# Designing a minibinder against a DUF4404 family protein

The target was a DUF4404 family protein from an Anaerolineales bacterium.

Target sequence: MNNQEIDQLLEKLKNEIEGIQPDDEKGQALLRELLADIRELLERAESKQAPASMLGRLQASIDHFEVTHPELTAALSSLSAILSNAGI

Starting binder: DELIIVIGLLASYAYLKKNPDISEEKAEKLADQVKELIKKMIPDISDSELDFIDKILASIIDSVMSQ

The two are predicted to dock like this:
């Protein structure tokens, strides 16, 4: 069932992301800054365009993790593939 | 919360980067599915927050596909 598979993959991704910190200071900083960006935008609760700095940070994160944690980027792509295959 | 949103945004970027031949229509469908996942996992999320996430996802598609 797609929902159960998605829930398991999300939990795995969450644990892998939270576990990056000991070995990857740059990855930790990128994630911390992304989380702070999202928190700040949600706290304002106003409709604004996505900041260019957030897009750049997303790009830098994926580029970094492809080199340092290729299993993480593969798992992220797998989540998207499952969502795409779930269809409407 | 914020981590679920970050996961969704990262998943979108990673997939689109690995699949550069994806059509714009399919990329937008993926973005809709990611937004629905976020809404499912954060049921208290407001419509204004979802609208902003939708704008971020559209910007990701534009950024990746216009390389």
């Amino acid at each position: 069932m797609n929902n159960q598979e998605i829930d398991q993959l999300l939990e795995k991704l969450k644990n892998e992301i939270e576990g990056i910190q000991p070995d990857d200071e740059k990855g930790q900083a990128l994630l911390r800054e992304l989380l702070a960006d999202i928190r700040e935008l949600l706290e304002r609760a106003e409709s604004k365009q996505a900041p260019a700095s957030m897009l750049g940070r997303l790009q830098a994160s994926i580029d970094h993790f492809e080199v340092t944690h290729p299993e993480l980027t593969a798992a992220l792509s797998s989540l998207s593939a499952i969502l795409s295959n779930a269809g409407i | 919360d914020e981590l679920i949103i970050v996961i969704g945004l990262l998943a979108s970027y990673a997939y689109l980067k690995k699949n550069p031949d994806i059509s714009e229509e399919k990329a937008e469908k993926l973005a809709d599915q990611v937004k629905e996942l976020i809404k499912k996992m954060i049921p208290d999320i407001s419509d204004s927050e979802l609208d902003f996430i939708d704008k971020i996802l559209a910007s990701i598609i534009d950024s990746v596909m216009s390389q």

Every structure and binding outcome here came from computation, and none was measured in an experiment.

## Along the first and third helices

Step 1 made two changes to the binder, Glu2Phe and Ser59Trp, and predicted affinity decreased sharply. In the parent, Glu2 lay against target Ile38 and formed a salt bridge with Arg39, while Ser59 sat beside target Leu55. The variant could not be placed reliably. Losing the charge pair or crowding Leu55 could have been responsible.

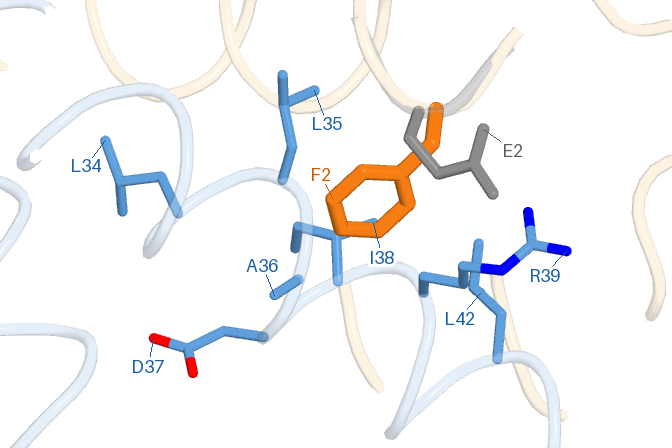
Glu2Phe overlaid on the parent's pose near target Ile38 and Arg39, with the old side chain gray, the new one orange and target residues blue. These views use one predicted model apiece and draw its polar contacts as dashes; some don't hold up in repeat predictions, and the text doesn't count them.

Step 2 combined Ile7Leu, Val34Lys and Phe52Leu, a set predicted to be very harmful. Binder Ile7 had rested on target Leu13, Lys14 and Ile17, Val34 had grazed target Leu83, and Phe52 had covered target Leu41 and Lys48 through Ala50. No dependable pose emerged, so altered packing could not be separated from the effect of a new charge near Leu83.

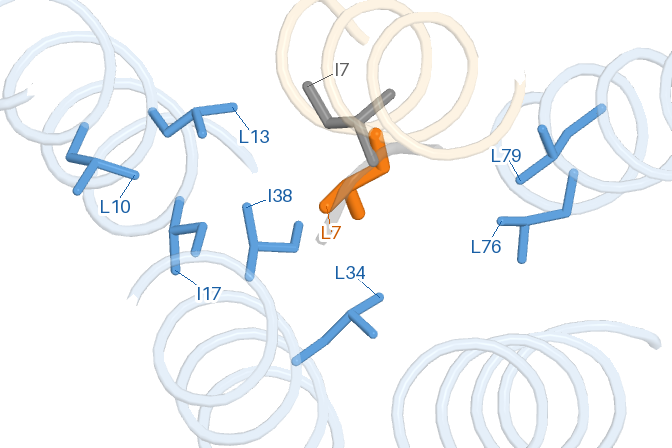
Ile7Leu, with target Leu10, Leu13 and Ile17.

With Ala14Leu and Ser63Tyr in step 3, the modelled interaction got stronger. Binder Ala14 had reached only target Ile62, whereas leucine also met Thr73, Leu76 and Ser77. Binder Ser63 had lacked a steady partner, but tyrosine leaned on target Leu55 and hydrogen-bonded to Gln59. Binder Tyr15 gained a hydrogen bond to target Ser84, while Ala11 lost one to Ser80. Both larger side chains plausibly filled unused space, and this design became the parent.

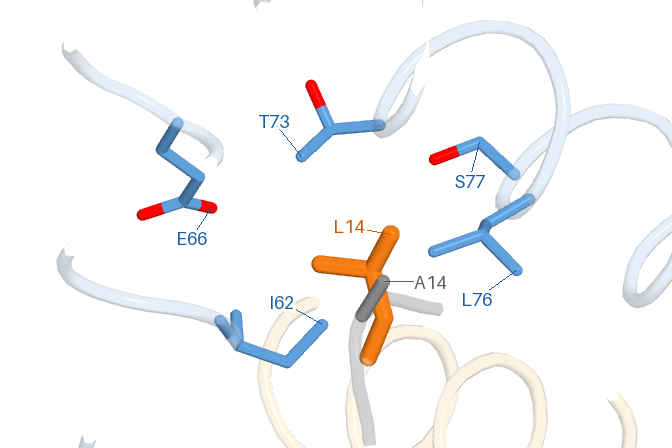
Ala14Leu, with target Ile62, Thr73, Leu76 and Ser77.

## The second helix and the flanking contacts

Step 4 introduced Val34Met, Leu37Asp and Phe52His. By the model, this variant was far less likely to bind, and its position was uncertain. Binder Val34 had only brushed target Leu83, and Phe52 had lain on target Leu41 and Lys48. Binder Leu37, however, had nestled among target Ile6, Leu10, Leu79 and Leu83. Aspartate is costly to bury in such oily surroundings, making it a reasonable suspect.

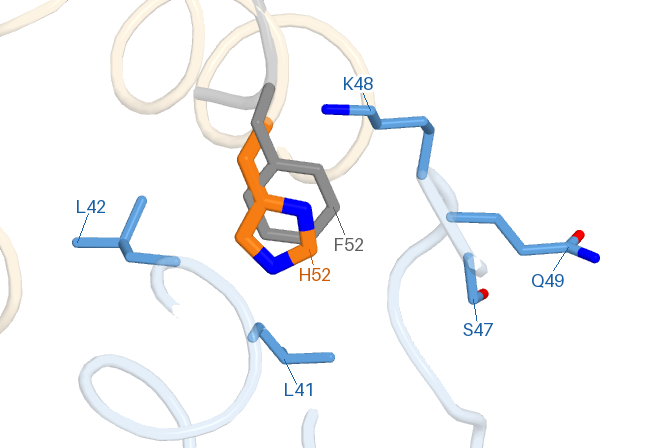
Phe52His overlaid on the parent's pose, with target Leu41, Leu42 and Lys48.

The changes in step 5, Leu3Met and Glu49Gln, were predicted to be harmless but no improvement. Binder Met3 kept leucine's contact with target Ile17 and traded Lys14 for Leu35. Binder Gln49 stayed against target Leu42 and added a hydrogen bond to its backbone. Side chains of similar size apparently did similar jobs, and the parent was retained.

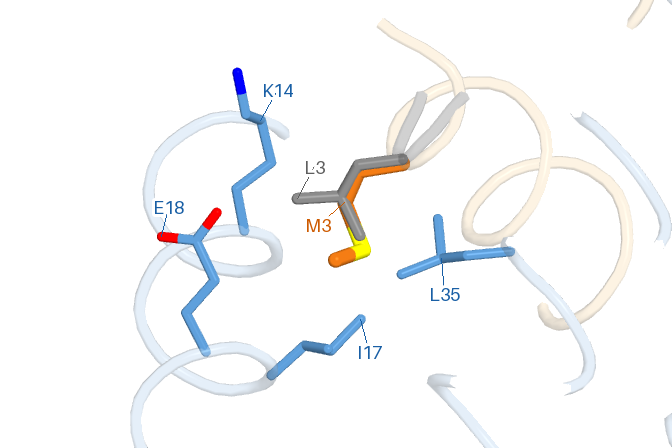
Leu3Met, with target Lys14, Ile17, Glu18 and Leu35.

Ile7Thr, Leu9Tyr and Ile60Phe, tested in step 6, were computed to be strongly unfavorable. Binder Ile7 had touched target Leu13 and Ile17, while Leu9 and Ile60 both met target Leu58. The model found no convincing arrangement for the variant. It may have suffered from hydroxyl groups entering a nonpolar interface, or from two rings competing for room near Leu58.

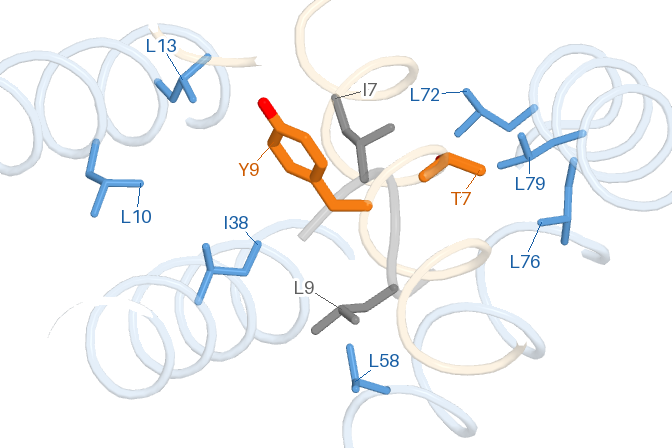
Ile7Thr and Leu9Tyr, with target Leu13, Ile38 and Leu58.

Step 7 brought Leu3Thr, Ile5Leu, Tyr15Gln and Lys55Asp, and the modelled interaction got much weaker. Binder Leu3 had contacted target Lys14 and Ile17, Ile5 had met target Ile38, and Lys55 had skimmed target Lys48. Binder Tyr15 had covered target Ser80 and Ser84, hydrogen-bonding to the latter. Shrinking positions 3 and 15 probably cost contact surface, but no trustworthy pose was available to confirm it.

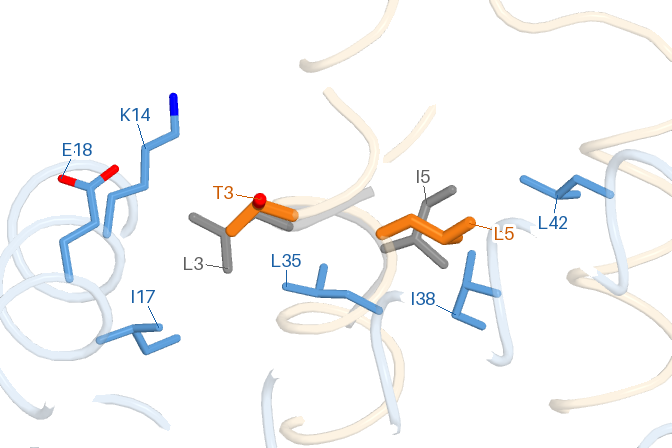
Leu3Thr and Ile5Leu overlaid on the parent's pose, with target Lys14, Ile17 and Ile38.

## The face toward target Leu58 and Ile62

In step 8, Tyr13Thr, Leu14Arg, Gln33Tyr and Leu37Glu decreased predicted affinity. Binder Thr13 touched target Leu58 but gave up tyrosine's contacts with Gln59 and Ile62. Binder Arg14 formed a salt bridge with target Glu66, while binder Lys17 lost its own bridge to that residue. Binder Tyr33 kept target Leu83 and exchanged Gly87 for Ile6 and Ile88.

Of leucine's nonpolar partners, binder Glu37 retained only target Ile6, and it sat near the like charge of target Asp7. Lost packing and repulsion seemed to outweigh the new contacts.

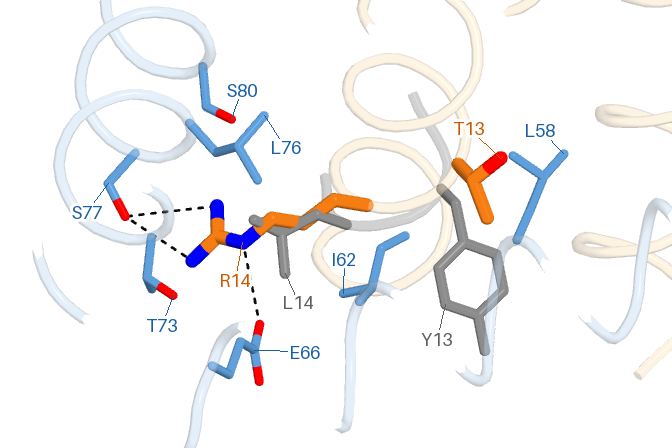
Leu14Arg and Tyr13Thr, with target Leu58, Ile62, Glu66 and Ser77.

Step 9 tried Val6Leu, Leu9Phe and Tyr13Phe, which together were predicted to be helpful. Binder Leu6 kept target Leu34 and Leu35 and added Ile38. Binder Phe9 extended from target Leu58 to Ile38 and Met54, while Phe13 added Leu58 to tyrosine's partners, Gln59 and Ile62. Fuller coverage of this hydrophobic surface likely explained the gain, and all three changes were carried forward.

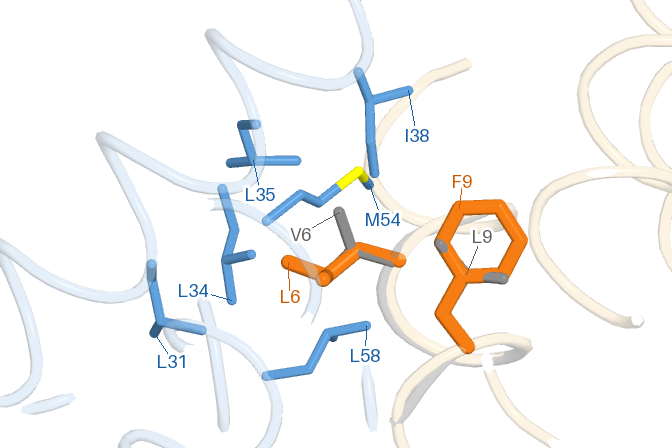
Val6Leu and Leu9Phe, with target Leu34, Leu35, Ile38, Met54 and Leu58.

## Polar edges and the nonpolar center

After Glu2Asp, Ala11Ile, Lys17Glu and Lys40Ser in step 10, the binder was much less likely to bind, by the model. The parent had salt bridges from Glu2 to target Arg39, from Lys17 to target Asp63 and Glu66, and from Lys40 to target Asp7. The changes shortened, reversed and removed those charged side chains, respectively. They also added bulk where binder Ala11 lay close to target Leu76, Leu79 and Ser80. With no reliable pose, repulsion and crowding both remained possible causes.

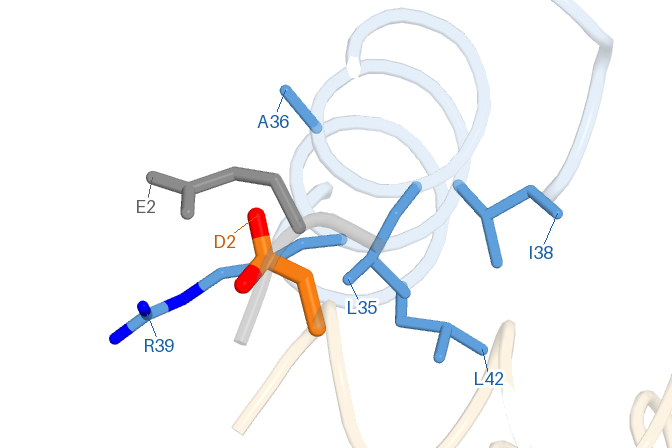
Glu2Asp, with target Ile38, Arg39 and Leu42.

Step 11 paired Met41Gln with Phe52Val, and predicted affinity increased. Binder Gln41 preserved methionine's contact with target Leu10 and added a hydrogen bond to Asp7. Binder Val52 still met target Leu41 and Leu42 and also reached Ala45. Nearby, binder Ile56 picked up target Leu41 and Ser59 picked up target Ala50, suggesting that the compact valine let the third helix settle closer. This variant became the parent.

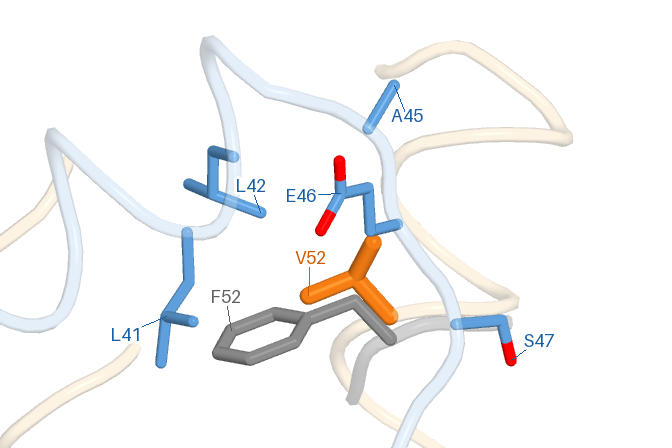
Phe52Val, with target Leu41, Leu42 and Ala45.

Glu2Ser and Leu10Glu followed in step 12 and were computed to be highly unfavorable. Serine could not reproduce binder Glu2's salt bridge with target Arg39. Binder Leu10 had sat among target Leu58, Ile62 and Leu76, which offer nothing to offset a buried charge. Either change might explain why the model could not settle on a pose.

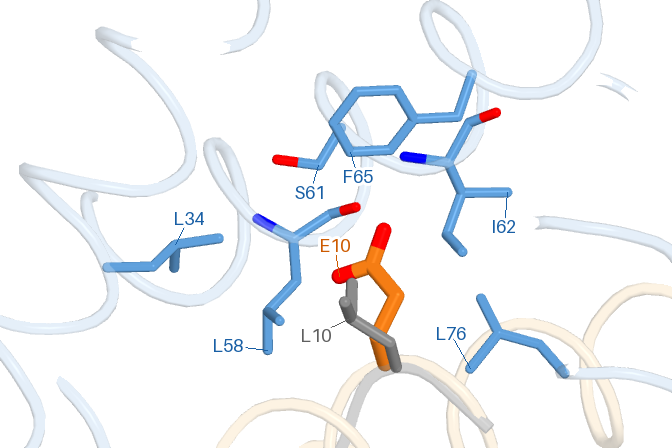
Leu10Glu overlaid on the parent's pose, with target Leu58, Ile62 and Leu76.

For step 13, with Glu2Tyr, Ile7Leu and Ile60Glu, the modelled interaction became far weaker and the placement unreliable. The changes removed the binder's charge partner for target Arg39, reshaped the side chain facing target Leu13 and Ile17, and put an acid where Ile60 had met target Leu58. Ile7Leu had now appeared in two poorly scoring variants, but always beside more drastic changes, so its own effect stayed unknown.

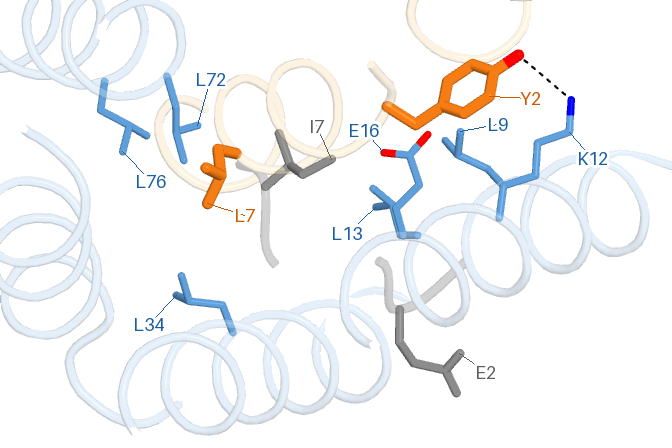
Ile7Leu and Glu2Tyr, with target Leu13, Glu16, Leu34 and Leu76.

## The rim and the middle of the first helix

Step 14 tested Gln33Ser and Asp51Lys, which left predicted affinity about the same. Binder Ser33 lost glutamine's contacts with target Ala86 and Gly87, but stayed on Leu83 and hydrogen-bonded to its backbone. Binder Asp51 had made a backbone hydrogen bond with target Ser47, which lysine only grazed. These rim positions appeared tolerant, and the parent stayed in place.

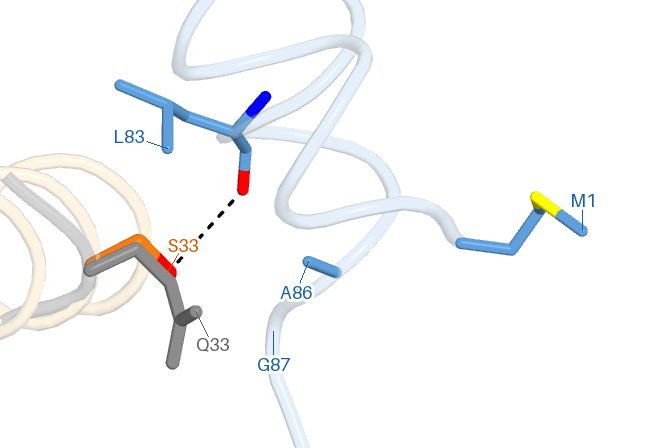
Gln33Ser, with target Leu83, Ala86 and Gly87.

Phe13Gln, Lys29Ala, Asp51Asn and Tyr63His, combined in step 15, were predicted to be severely harmful. The binder adopted a different pose. Its position 13 left target Leu58 and Gln59 for Ser78, Leu79 and Ile82, and position 63 moved from target Leu55 to Ile82. Binder Asn51 lost the link to target Ser47, and position 29 remained marginal. The two large aromatic residues may have helped hold the original orientation.

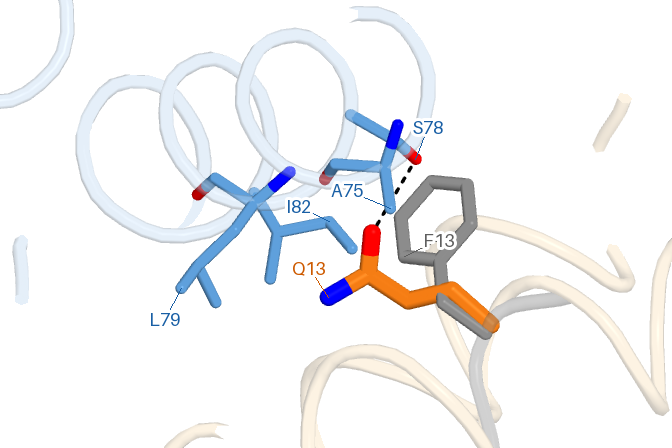
Phe13Gln, with the old binder overlaid on the new pose beside target Ser78, Leu79 and Ile82.

Step 16 made Lys18Arg, Glu24Lys, Asp32Glu and Lys55Ser, and the result was more likely to bind, by the model. Binder Lys18 had only brushed target Glu66 and Ser77, whereas arginine formed a salt bridge with Glu66. Binder Ser55 kept target Ser47 but left Lys48, perhaps easing repulsion between lysines. Binder positions 24 and 32 had no steady target contact before or after, so contacts could not explain any contribution from them. All four changes were kept.

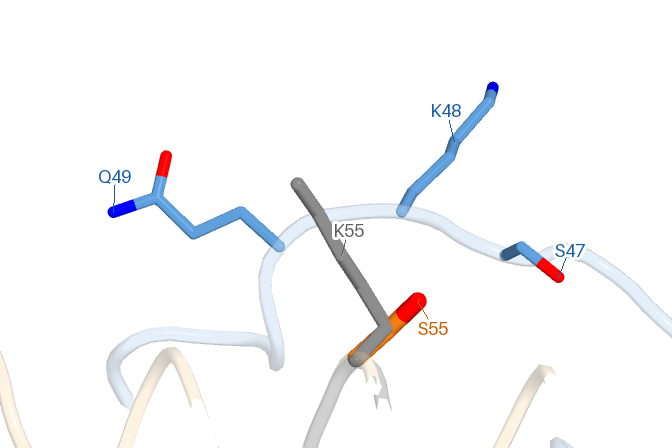
Lys55Ser, with target Ser47, Lys48 and Gln49.

With Glu2Ser and Leu10Val in step 17, predicted affinity decreased steeply. Binder Ser2 lay by target Leu13 and Glu16, away from glutamate's partners Ile38 and Arg39. Binder Val10 retained target Ile62 but no longer reached Leu58 or Leu76, and binder Lys17 lost its bridge to target Glu66. Valine was probably too short for this site, although step 12 shared Glu2Ser and the serine could have contributed to both losses.

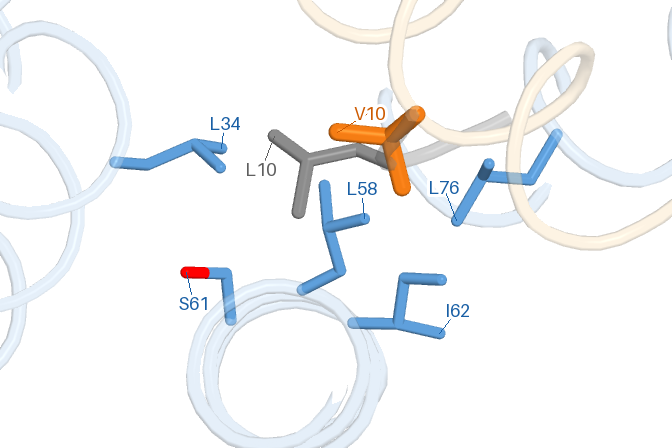
Leu10Val, with target Leu58, Ile62 and Leu76.

## What this target wants

The best design came from step 16 and included the changes from steps 3, 9 and 11. Its predicted binding was far better than that of the starting binder, and its interface was modelled with confidence.

Final binder: DELIILIGFLASFLYLKRNPDISKEKAEKLAEQVKELIKKQIPDISDSELDVIDSILASIIDYVMSQ

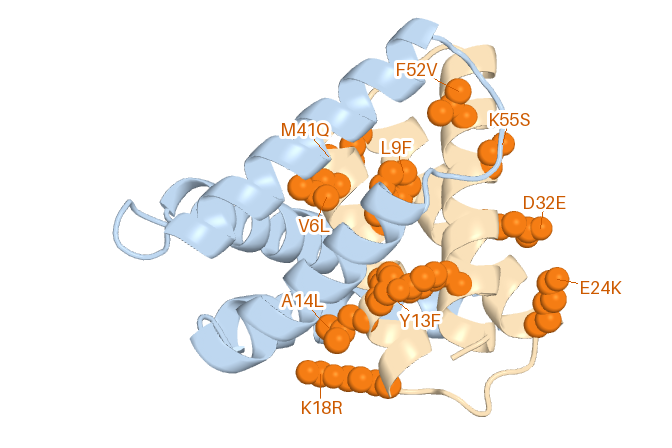
The final complex, with the target pale blue, the binder pale orange and side chains that differ from the start shown as orange spheres.

Because changes always came in groups, the lessons for single positions are inferences. The predictions favored a well-filled hydrophobic face on the binder's first helix: Leu6, Ile7, Phe9, Leu10, Phe13 and Leu14, against target Leu13, Ile17, Leu34, Ile38, Leu58, Ile62 and Leu76. The other helices extended that face, with binder Leu37 on target Leu10 and Leu79, compact Val52 on Leu41 and Leu42, Ile56 on Met54, Ile60 on Leu58, and Tyr63 on Leu55.

Around the edge, the predictions favored complementary polar groups: binder Glu2 for target Arg39, binder Lys17 and Arg18 for the acidic patch at target Asp63 and Glu66, and binder Tyr15 for target Ser84. Binder positions 33, 49 and 51 tolerated some polar alternatives.

The model disfavored every variant that put an acid at binder position 10, 17, 37 or 60, replaced Glu2 or Ile7, or swapped the ring at position 13 for a small polar side chain. Its preference was to fill the nonpolar surface closely and keep charges at the rim, beside partners of opposite sign.